User: How does a nanobody grip a largely helical surface where small alanines and a phenylalanine lie beside a charged glutamate? The target is bacterial glutamate 5-kinase.

Target sequence: MNTQKAKRIVVKVGSSLVTNNGEGLDRAAIGMWAEQMAALLASGHEVLMVSSGAIAEGMQRLGWSKRPTEIHQLQAAAAVGQMGLVQVYESCFARFNLRSAQVLLTNADLAHAERNANAKATLDTLLKLGVVPIINENDTVVTDEIKFGDNDSLAALVTNLIHADLLVILTDQGGLFTADPRQDASATLLSDATAGDPALEKMAGGAASELSKGGMLTKVLAAKVAAQTGAATVIASGREPQVLTRLMSGEKIGTCLTAA

Starting nanobody: EVQLLESGGGEVQPGGSLRLSCAASGFTFSDNLMSWYRQAPGKQREWVSTITISGLTVYAESVKGRFTISRDNAKNTLYLQMSSLRAEDTAVYYCAKIIFAVRGRADDGYAYWGQGTLVTVKP

Modelled complex:
């Protein structure tokens, strides 16, 4: 990847990374990602972040030890948690000379022609101003999607919306493996493949235990959606040191899924 | 008032080394991302390298492995150690304080710039 050419990058971070597996917002991790984003912006790139973790943060702030099953309790937790996320993101990003903006969207907004156009214009304007938009789902008005807890689909749709060049999905796994590495010693990290290849969905859903089902499958499907507008998708560990700057310097980290 | 003063430029043979310095004042140096840019004759100003508050560094591909950016927060000084210099490295080198972490244009207020120091690589 040529670091001399300006690119538009969507970075999605999973809830387990943002909330340090439910122990509260991981300010150190957020700070390290913010610093890397600042370096990418200084290099000439445009960066947009898609966040997760509002429900988990809200549960922590409300003192709830068990995830409620009632949708309105989940929506209330998301509302409470979004306040905490915004405060931490703003604080961490400001330390590195970043301006950030909260943007709440739903899949329905992006499917609606007028709302889609308004969202695109707003995001394009923010990116031109050198602001990092931080997008999360608007959980107070969404019922079915709140149950998933991660925003892989939203990140792919945003990638399409702004015609981003790259979607980076930061997760707690190193990427897509050929089989579940905890059950198969011969499993290897798949470094490159074509987004939308049907073998990837089988690899993500069928080769793995219960842990790879849904989680990695949603990332493979997000890559397929992102490829519709030509974006490559990288699935990599968010715990990998300097992962964003190393990826943009051309280092191969995680799994790269290219558009056909 | 933000002031950036570059020094250490000069003439050098191909393969040689130079160390550029930038003395900074008028702001809290340790709280800011700092960059080097360069402008060759007849070319647009191009980004060379950035160092963050915690010391994370990024480089343009054309200088990677040959240039090293560093900072001394106690002395409010930014450095660029250049080695294995080539004719295409001939340029005026500028120190930049980043206002917003965006590849800046001076007329948009994205960075404060120094006056520059000339580096000439001769045969």
């Amino acid at each position: 990847m040529n670091t001399q050419k300006a690119k538009r990058i969507v970075v999605k971070v999973g809830s387990s990374l943002v909330t340090n597996n439910g122990e509260g917002l991981d300010r150190a991790a957020i700070g390290m990602w913010a610093e890397q984003m600042a370096a990418l912006l200084a290099s000439g790139h445009e960066v947009l972040m898609v966040s997760s973790g509002a429900i988990a943060e809200g549960m922590q702030r409300l003192g709830w030890s068990k995830r409620p099953t009632e949708i309105h309790q989940l929506q209330a937790a998301a509302a409470v948690g979004q306040m905490g996320l915004v405060q931490v993101y703003e604080s961490c990003f400001a330390r590195f000379n970043l301006r950030s903006a909260q943007v709440l969207l739903t899949n329905a907004d992006l499917a609606h022609a007028e709302r889609n156009a308004n969202a695109k214009a707003t995001l394009d304007t923010l990116l031109k101003l050198g602001v990092v938009p931080i997008i999360n789902e608007n959980d107070t008005v969404v019922t079915d999607e709140i149950k998933f807890g991660d925003n892989d689909s939203l990140a792919a749709l945003v990638t399409n919306l702004i015609h981003a060049d790259l979607l980076v999905i930061l997760t707690d796994q190193g990427g897509l493996f050929t089989a579940d590495p905890r059950q198969d010693a011969s499993a290897t990290l798949l470094s490159d493949a074509t987004a939308g290849d049907p073998a990837l969905e089988k690899m993500a859903g069928g080769a793995a235990s219960e842990l790879s089902k849904g989680g990695m499958l949603t990332k493979v499907l997000a890559a397929k959606v992102a490829a519709q507008t030509g974006a490559a998708t990288v699935i990599a560990s968010g715990r990998e040191p300097q992962v964003l700057t190393r990826l943009m310097s051309g280092e191969k980290i995680g799994t790269c899924l290219t558009a056909a | 008032e933000v002031q950036l003063l570059e020094s250490g430029g000069g003439e050098v043979q191909p393969g040689g080394s130079l160390r550029l310095s930038c003395a900074a004042s008028g702001f809290t140096f340790s709280d800011n991302l700092m960059s080097w840019y360069r402008q060759a004759p007849g070319k647009q100003r191009e980004w060379v390298s950035t160092i963050t508050i915690s010391g994370l560094t990024v480089y343009a591909e054309s200088v990677k492995g040959r240039f090293t950016i560093s900072r001394d927060n106690a002395k409010n000084t930014l450095y660029l150690q250049m080695s294995s210099l080539r004719a295409e490295d001939t340029a005026v080198y500028y120190c930049a304080k980043i206002i917003f972490a965006v590849r800046g244009r001076a007329d948009d207020g994205y960075a404060y710039w120094g006056q520059g120091t000339l580096v000439t690589v001769k045969p």

Model: It has to cover nonpolar surface while giving polar groups partners to replace the water they lose. All structures and binding effects here come from computation, not from laboratory measurement. Numbering runs sequentially along each chain, without an antibody scheme.

User: What does L33S do in CDR1?

Model: It is predicted to be severely damaging compared with the start. The binder's Leu33 rests against the target's Ala38 and Phe96, whereas the serine design has no reliable docking position. A short, polar side chain probably leaves that nonpolar patch uncovered.

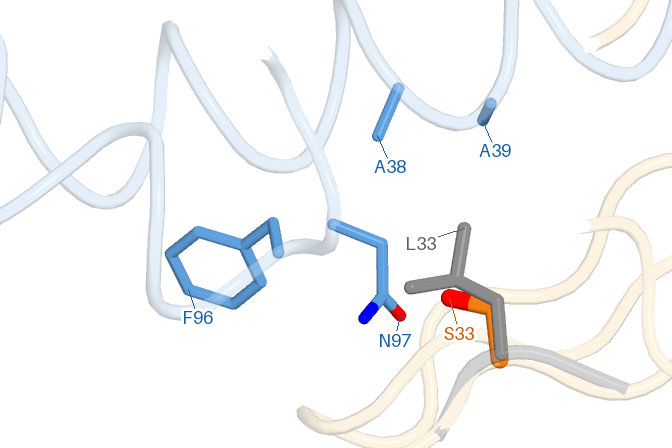
L33S laid onto the earlier pose, with the old side chain gray, the new one orange, and target Ala38, Ala39, Phe96 and Asn97 blue. Each close-up shows one of several predicted models, with close polar atoms joined by dashes; the discussion ignores those that don't recur across predictions.

User: And N32D, next door?

Model: This design is predicted to bind worse than the start. The binder's Asn32 only grazes target Asn97, and with aspartate the placement of the nanobody becomes uncertain. The added charge may be costly to desolvate, but so faint a contact explains little.

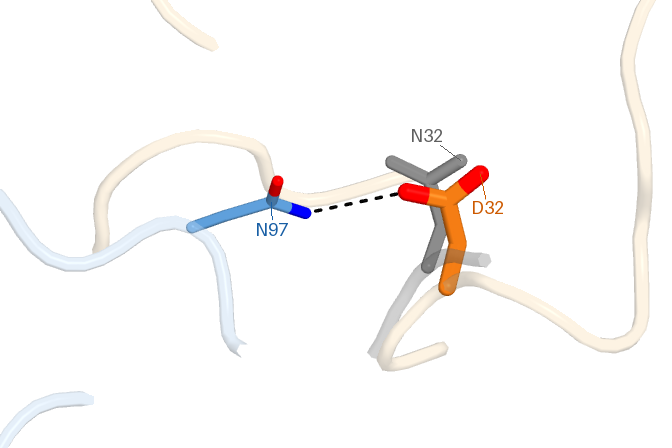
N32D beside target Asn97.

User: How about an aromatic ring, with L33Y?

Model: The modelled interface deteriorates sharply. Leucine's fit against target Ala38 and Phe96 gives way to a complex with no settled arrangement. Since serine also fares badly, the site seems to need a nonpolar side chain of moderate size.

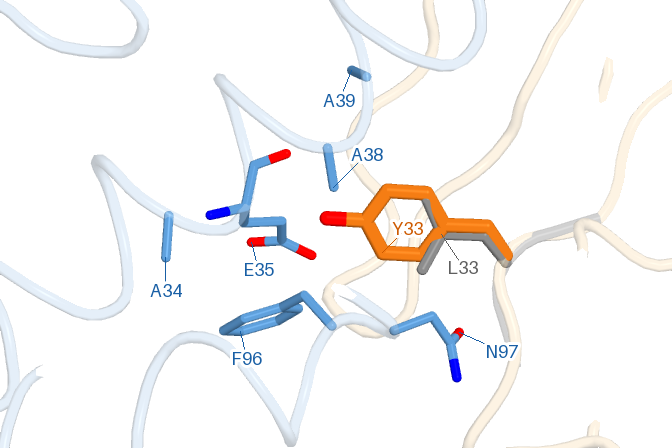
L33Y laid onto the earlier pose, near target Glu35, Ala38 and Phe96.

User: What happens with S54D in CDR2?

Model: It is predicted to be strongly deleterious. The binder's Ser54 hydrogen-bonds to target Glu35 through both backbone and hydroxyl, and no dependable complex emerges with aspartate. Replacing a hydrogen-bond donor with a negative charge probably repels the glutamate.

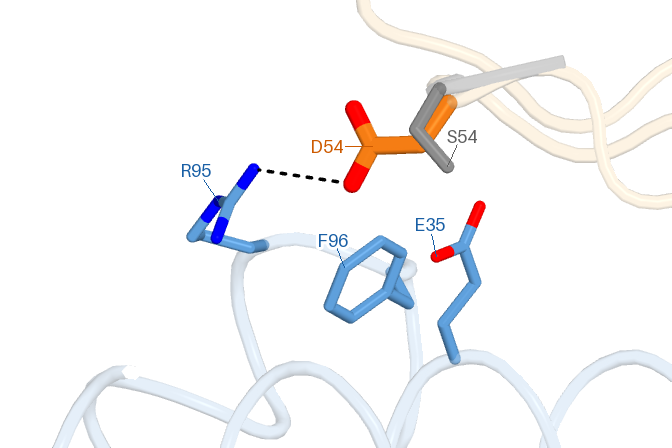
S54D with target Glu35, Arg95 and Phe96.

User: What about I53F/S54V/F100W together?

Model: That design is predicted to bind far worse than the start. Originally, binder Ile53 lies against target Phe96, binder Ser54 bonds to target Glu35, and Phe100 in CDR3 leans on target Arg99. Afterwards the nanobody cannot be placed reliably. Valine lacks the hydroxyl and the larger rings may crowd the interface, but no single mutation can be blamed.

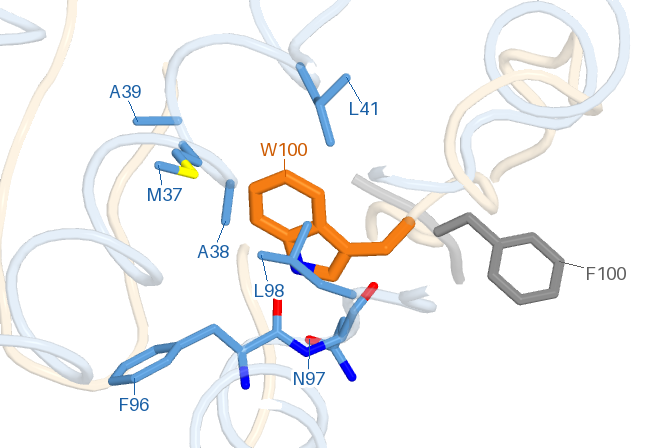
F100W laid onto the earlier pose, near target Ala38, Leu41, Phe96 and Leu98.

User: How does G55H fare?

Model: It is predicted to be tolerated, with essentially no change. Gly55 in CDR2 just brushes target Glu35, and histidine makes no lasting contact with the target, so its ring probably faces solvent. The start remains the current lead.

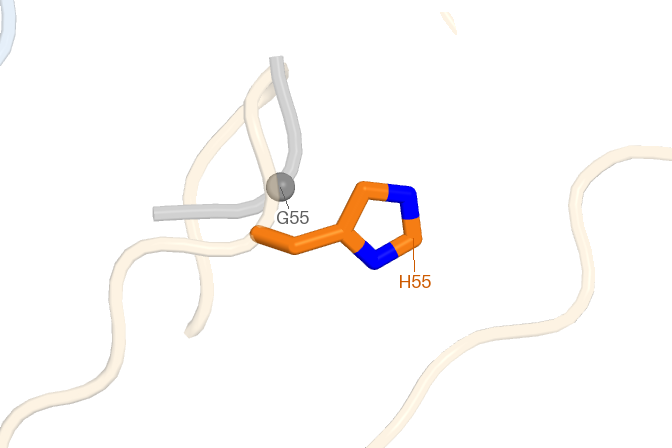
G55H, with no target residue close enough to be drawn.

User: And I53N by itself?

Model: The modelled interface improves, making this the current lead. Like the isoleucine, the binder's Asn53 sits against target Phe96, but it also hydrogen-bonds to the backbone of target Arg95. The gain plausibly comes from an amide that keeps the packing while satisfying a main-chain polar group.

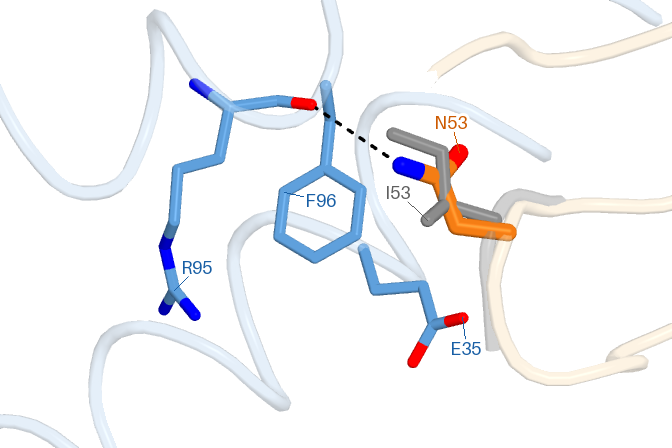
I53N with target Glu35, Arg95 and Phe96.

User: On that background, what does T50I/L56N/R105E do?

Model: The combination is predicted to be very damaging. In the current lead's CDR2, Thr50 touches target Ala42, and Leu56 nestles among target Glu35, Gln36, Gln242 and Thr245. Arg105 in CDR3 has no persistent partner. The new design has no well-defined binding position. Lost leucine packing is one possible cause, though the three mutations are not separated here.

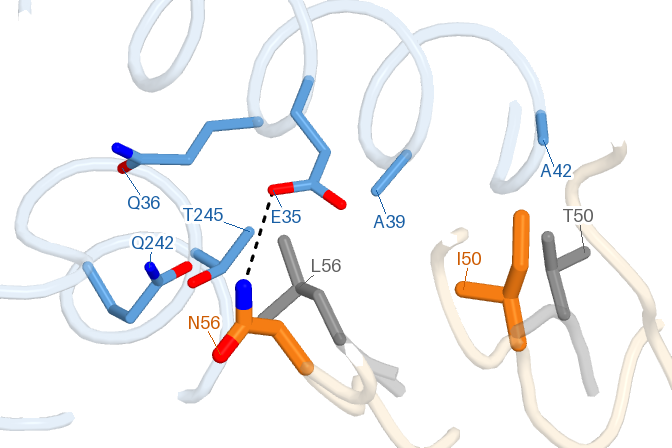
L56N and T50I with target Glu35, Gln36, Ala42, Gln242 and Thr245.

User: What does L56A do alone?

Model: It is predicted to bind much worse than the current lead. The target residues around binder Leu56 are polar, but their side chains contain carbon segments that a leucine can cover. Alanine is probably too short to reach them, and its complex cannot be modelled with confidence.

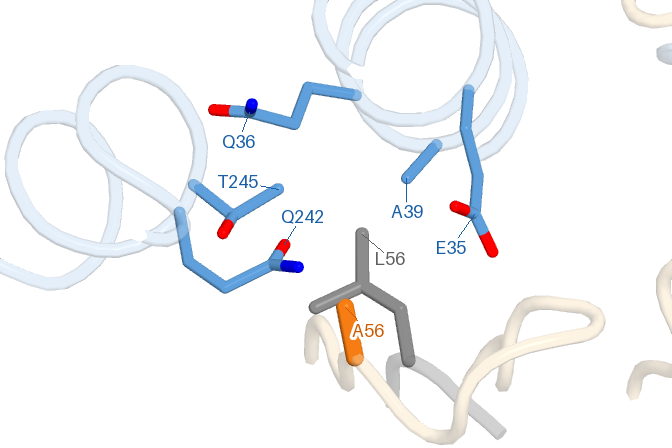
L56A with target Glu35, Gln36, Gln242 and Thr245.

User: And N53V?

Model: This mutation is predicted to be deleterious, so asparagine stays. Binder Val53 still meets target Phe96, and its backbone bonds to target Glu35, but the bond to target Arg95 disappears. Elsewhere, binder Leu56 loses contact with target Glu35, while binder Arg103 gains contact with target Glu46. Both valine and isoleucine trail asparagine, which supports a role for the amide.

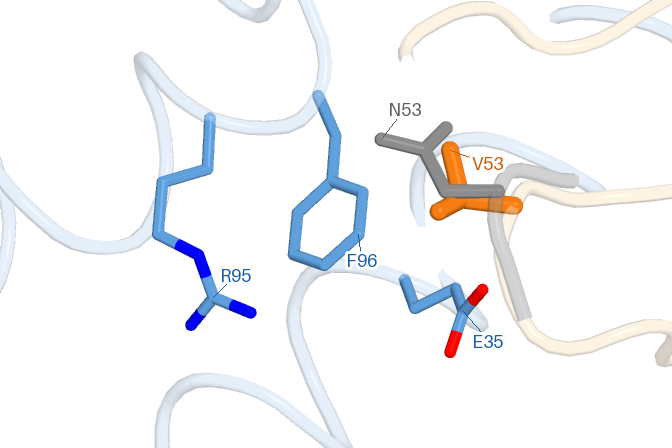
N53V with target Glu35, Arg95 and Phe96.

User: What comes of S54T/R103H/R105K?

Model: Together they are predicted to be advantageous, and all three enter the current lead. Binder Thr54 keeps a side-chain hydrogen bond to target Glu35 and trades the backbone bond for packing against it. In CDR3, Arg103 had been skimming target Lys7 and Gly44, whereas His103 skims target Leu129. Neither residue at binder position 105 holds a contact.

The nanobody also shifts: the backbone of its Asp31 bonds to target Asn97, and its Phe100 settles against target Ala38 and Leu41. That extra nonpolar burial may explain the gain, which cannot be assigned to one mutation.

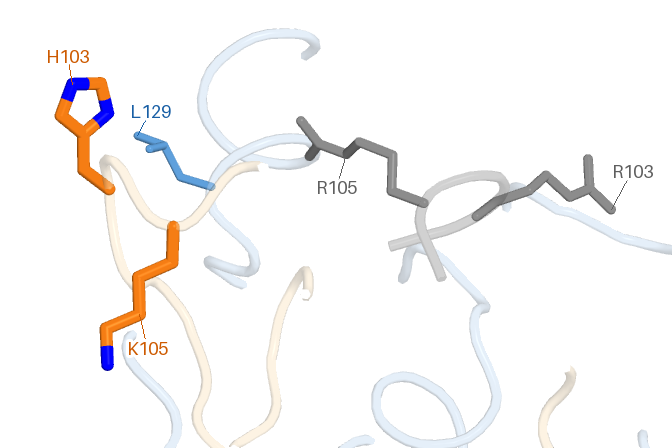
R103H and R105K with target Leu129, the old binder laid onto the new pose.

User: What if T54S restores the serine?

Model: The reversal is predicted to be neutral, and the current lead keeps threonine. Binder Ser54 again bonds to target Glu35 through backbone and hydroxyl. The pose shifts, giving up the new contacts of binder Asp31 and Phe100. In exchange, binder Leu56 meets target Thr245, Phe100 returns to target Arg99, and binder His103 pairs its backbone with that of target Leu41. Either hydroxyl residue seems to serve, suggesting that the previous gain owes more to one or both CDR3 mutations.

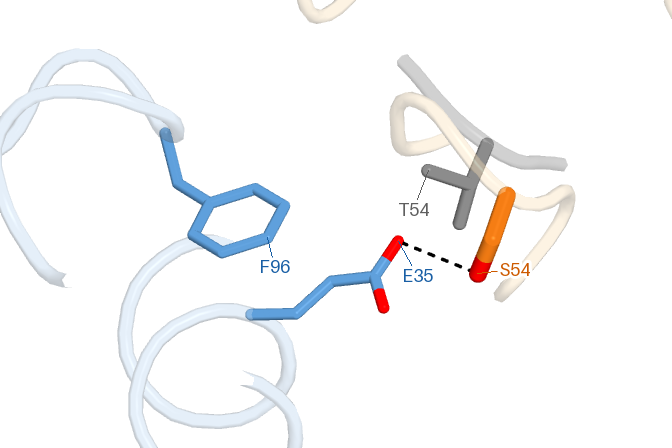
T54S with target Glu35 and Phe96.

User: How about I98T in CDR3?

Model: The modelled interface is about as good as before, and the mutation is not carried forward. Both isoleucine and threonine rest on target Ala42, so a smaller branched side chain apparently suffices. Binder Phe100 picks up a contact with target Asn97, while binder Asp31 loses its bond to that residue.

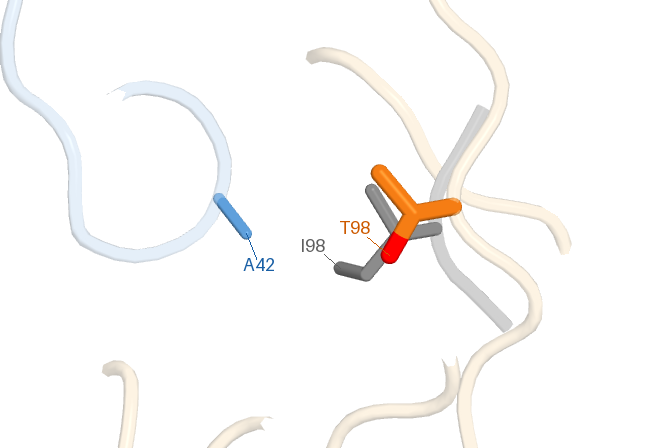
I98T beside target Ala42.

User: And L56S?

Model: It is predicted to be highly deleterious. Binder Leu56 covers target Glu35, Gln36 and Gln242 in the current lead, and serine leaves the docking unresolved. As with alanine, lost reach and nonpolar surface are the likely cause, and a hydroxyl does not seem to compensate even among polar neighbours.

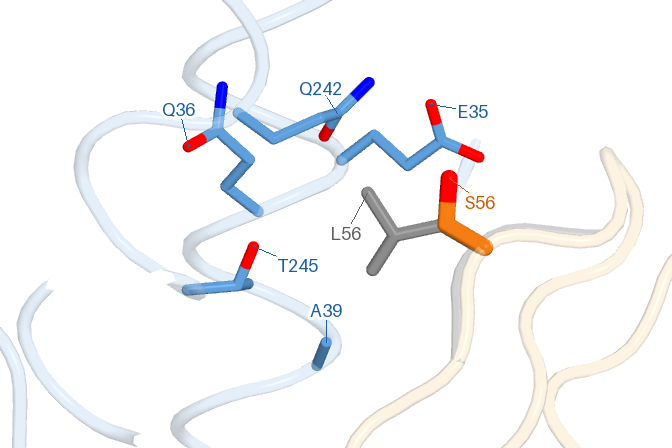
L56S laid onto the earlier pose, near target Glu35, Gln36, Gln242 and Thr245.

User: What does A101N do?

Model: It is predicted to be beneficial and joins the current lead. Ala101 in CDR3 lightly touches target Arg99, Leu129 and Gly130, and asparagine has similarly faint contact with the first two. No new hydrogen bond appears, so the contacts do not explain the improvement.

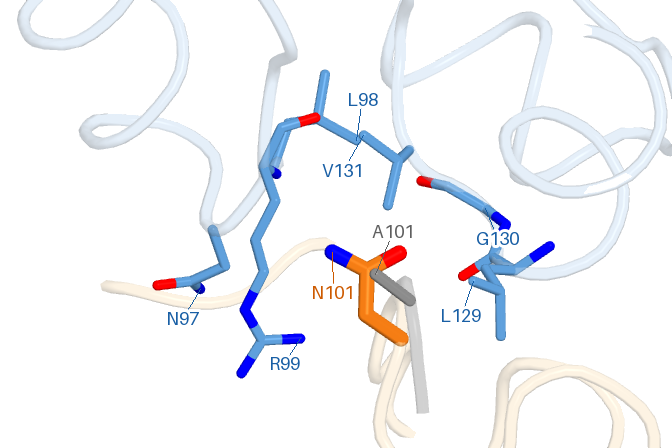
A101N with target Arg99, Leu129 and Gly130 among its neighbours.

User: What about L33F/T52H/V58Q?

Model: The modelled interface deteriorates greatly. In the current lead, binder Leu33 covers target Ala38 and Phe96, binder Thr52 both touches and hydrogen-bonds to target Glu35, and binder Val58 lies against target Ala39 and Thr245. With the mutations, no convincing arrangement is found. All three replacements are larger and may overfill a close-fitting surface, although their separate effects are unknown.

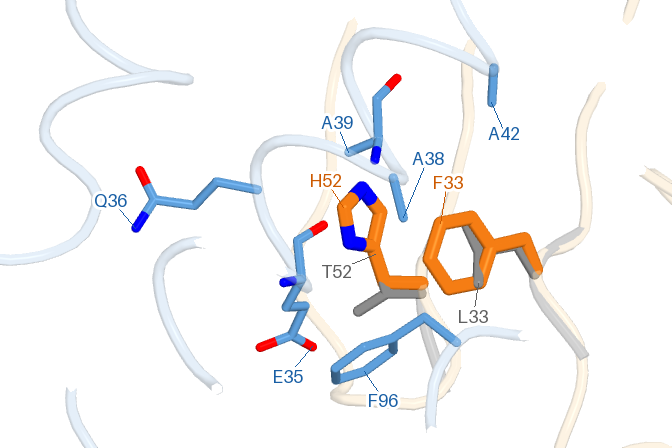
L33F and T52H laid onto the earlier pose, near target Glu35, Ala38, Ala39 and Phe96.

User: Which design comes out best overall?

Model: The one carrying I53N/S54T/A101N/R103H/R105K. It is predicted to bind far better than the start, and its interface is modelled with confidence.

Its sequence: EVQLLESGGGEVQPGGSLRLSCAASGFTFSDNLMSWYRQAPGKQREWVSTITNTGLTVYAESVKGRFTISRDNAKNTLYLQMSSLRAEDTAVYYCAKIIFNVHGKADDGYAYWGQGTLVTVKP

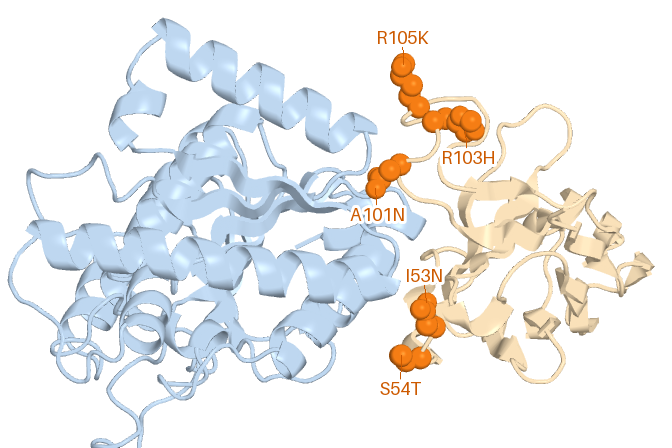
The whole final complex, with the target pale blue, the binder pale orange, and side chains that differ from the start as orange spheres.

User: So what does this target want from a binder?

Model: The predictions favor closely fitted nonpolar side chains over the target's helical face. The clearest cases are binder Leu33, on target Ala38 and Phe96, and binder Leu56, among target Glu35, Gln36 and Gln242. The binder's Thr50, Val58, Ile98 and Phe100 extend that packing, with threonine also accepted at 98.

They also favor small, neutral hydrogen-bond partners in CDR2: serine or threonine at 54, joining Thr52 at target Glu35, and asparagine at 53 for the backbone of target Arg95. In CDR3 they favor Asn101 and, as a pair, His103 and Lys105, for less clear reasons. The framework's Tyr37, Trp47, Glu61 and Lys64 add modelled contacts whose importance is untested.

The changes to avoid are shrinking Leu56, making binder position 33 small and polar or aromatic, and placing aspartate at binder position 32 or, especially, at 54, where it would face the target's Glu35.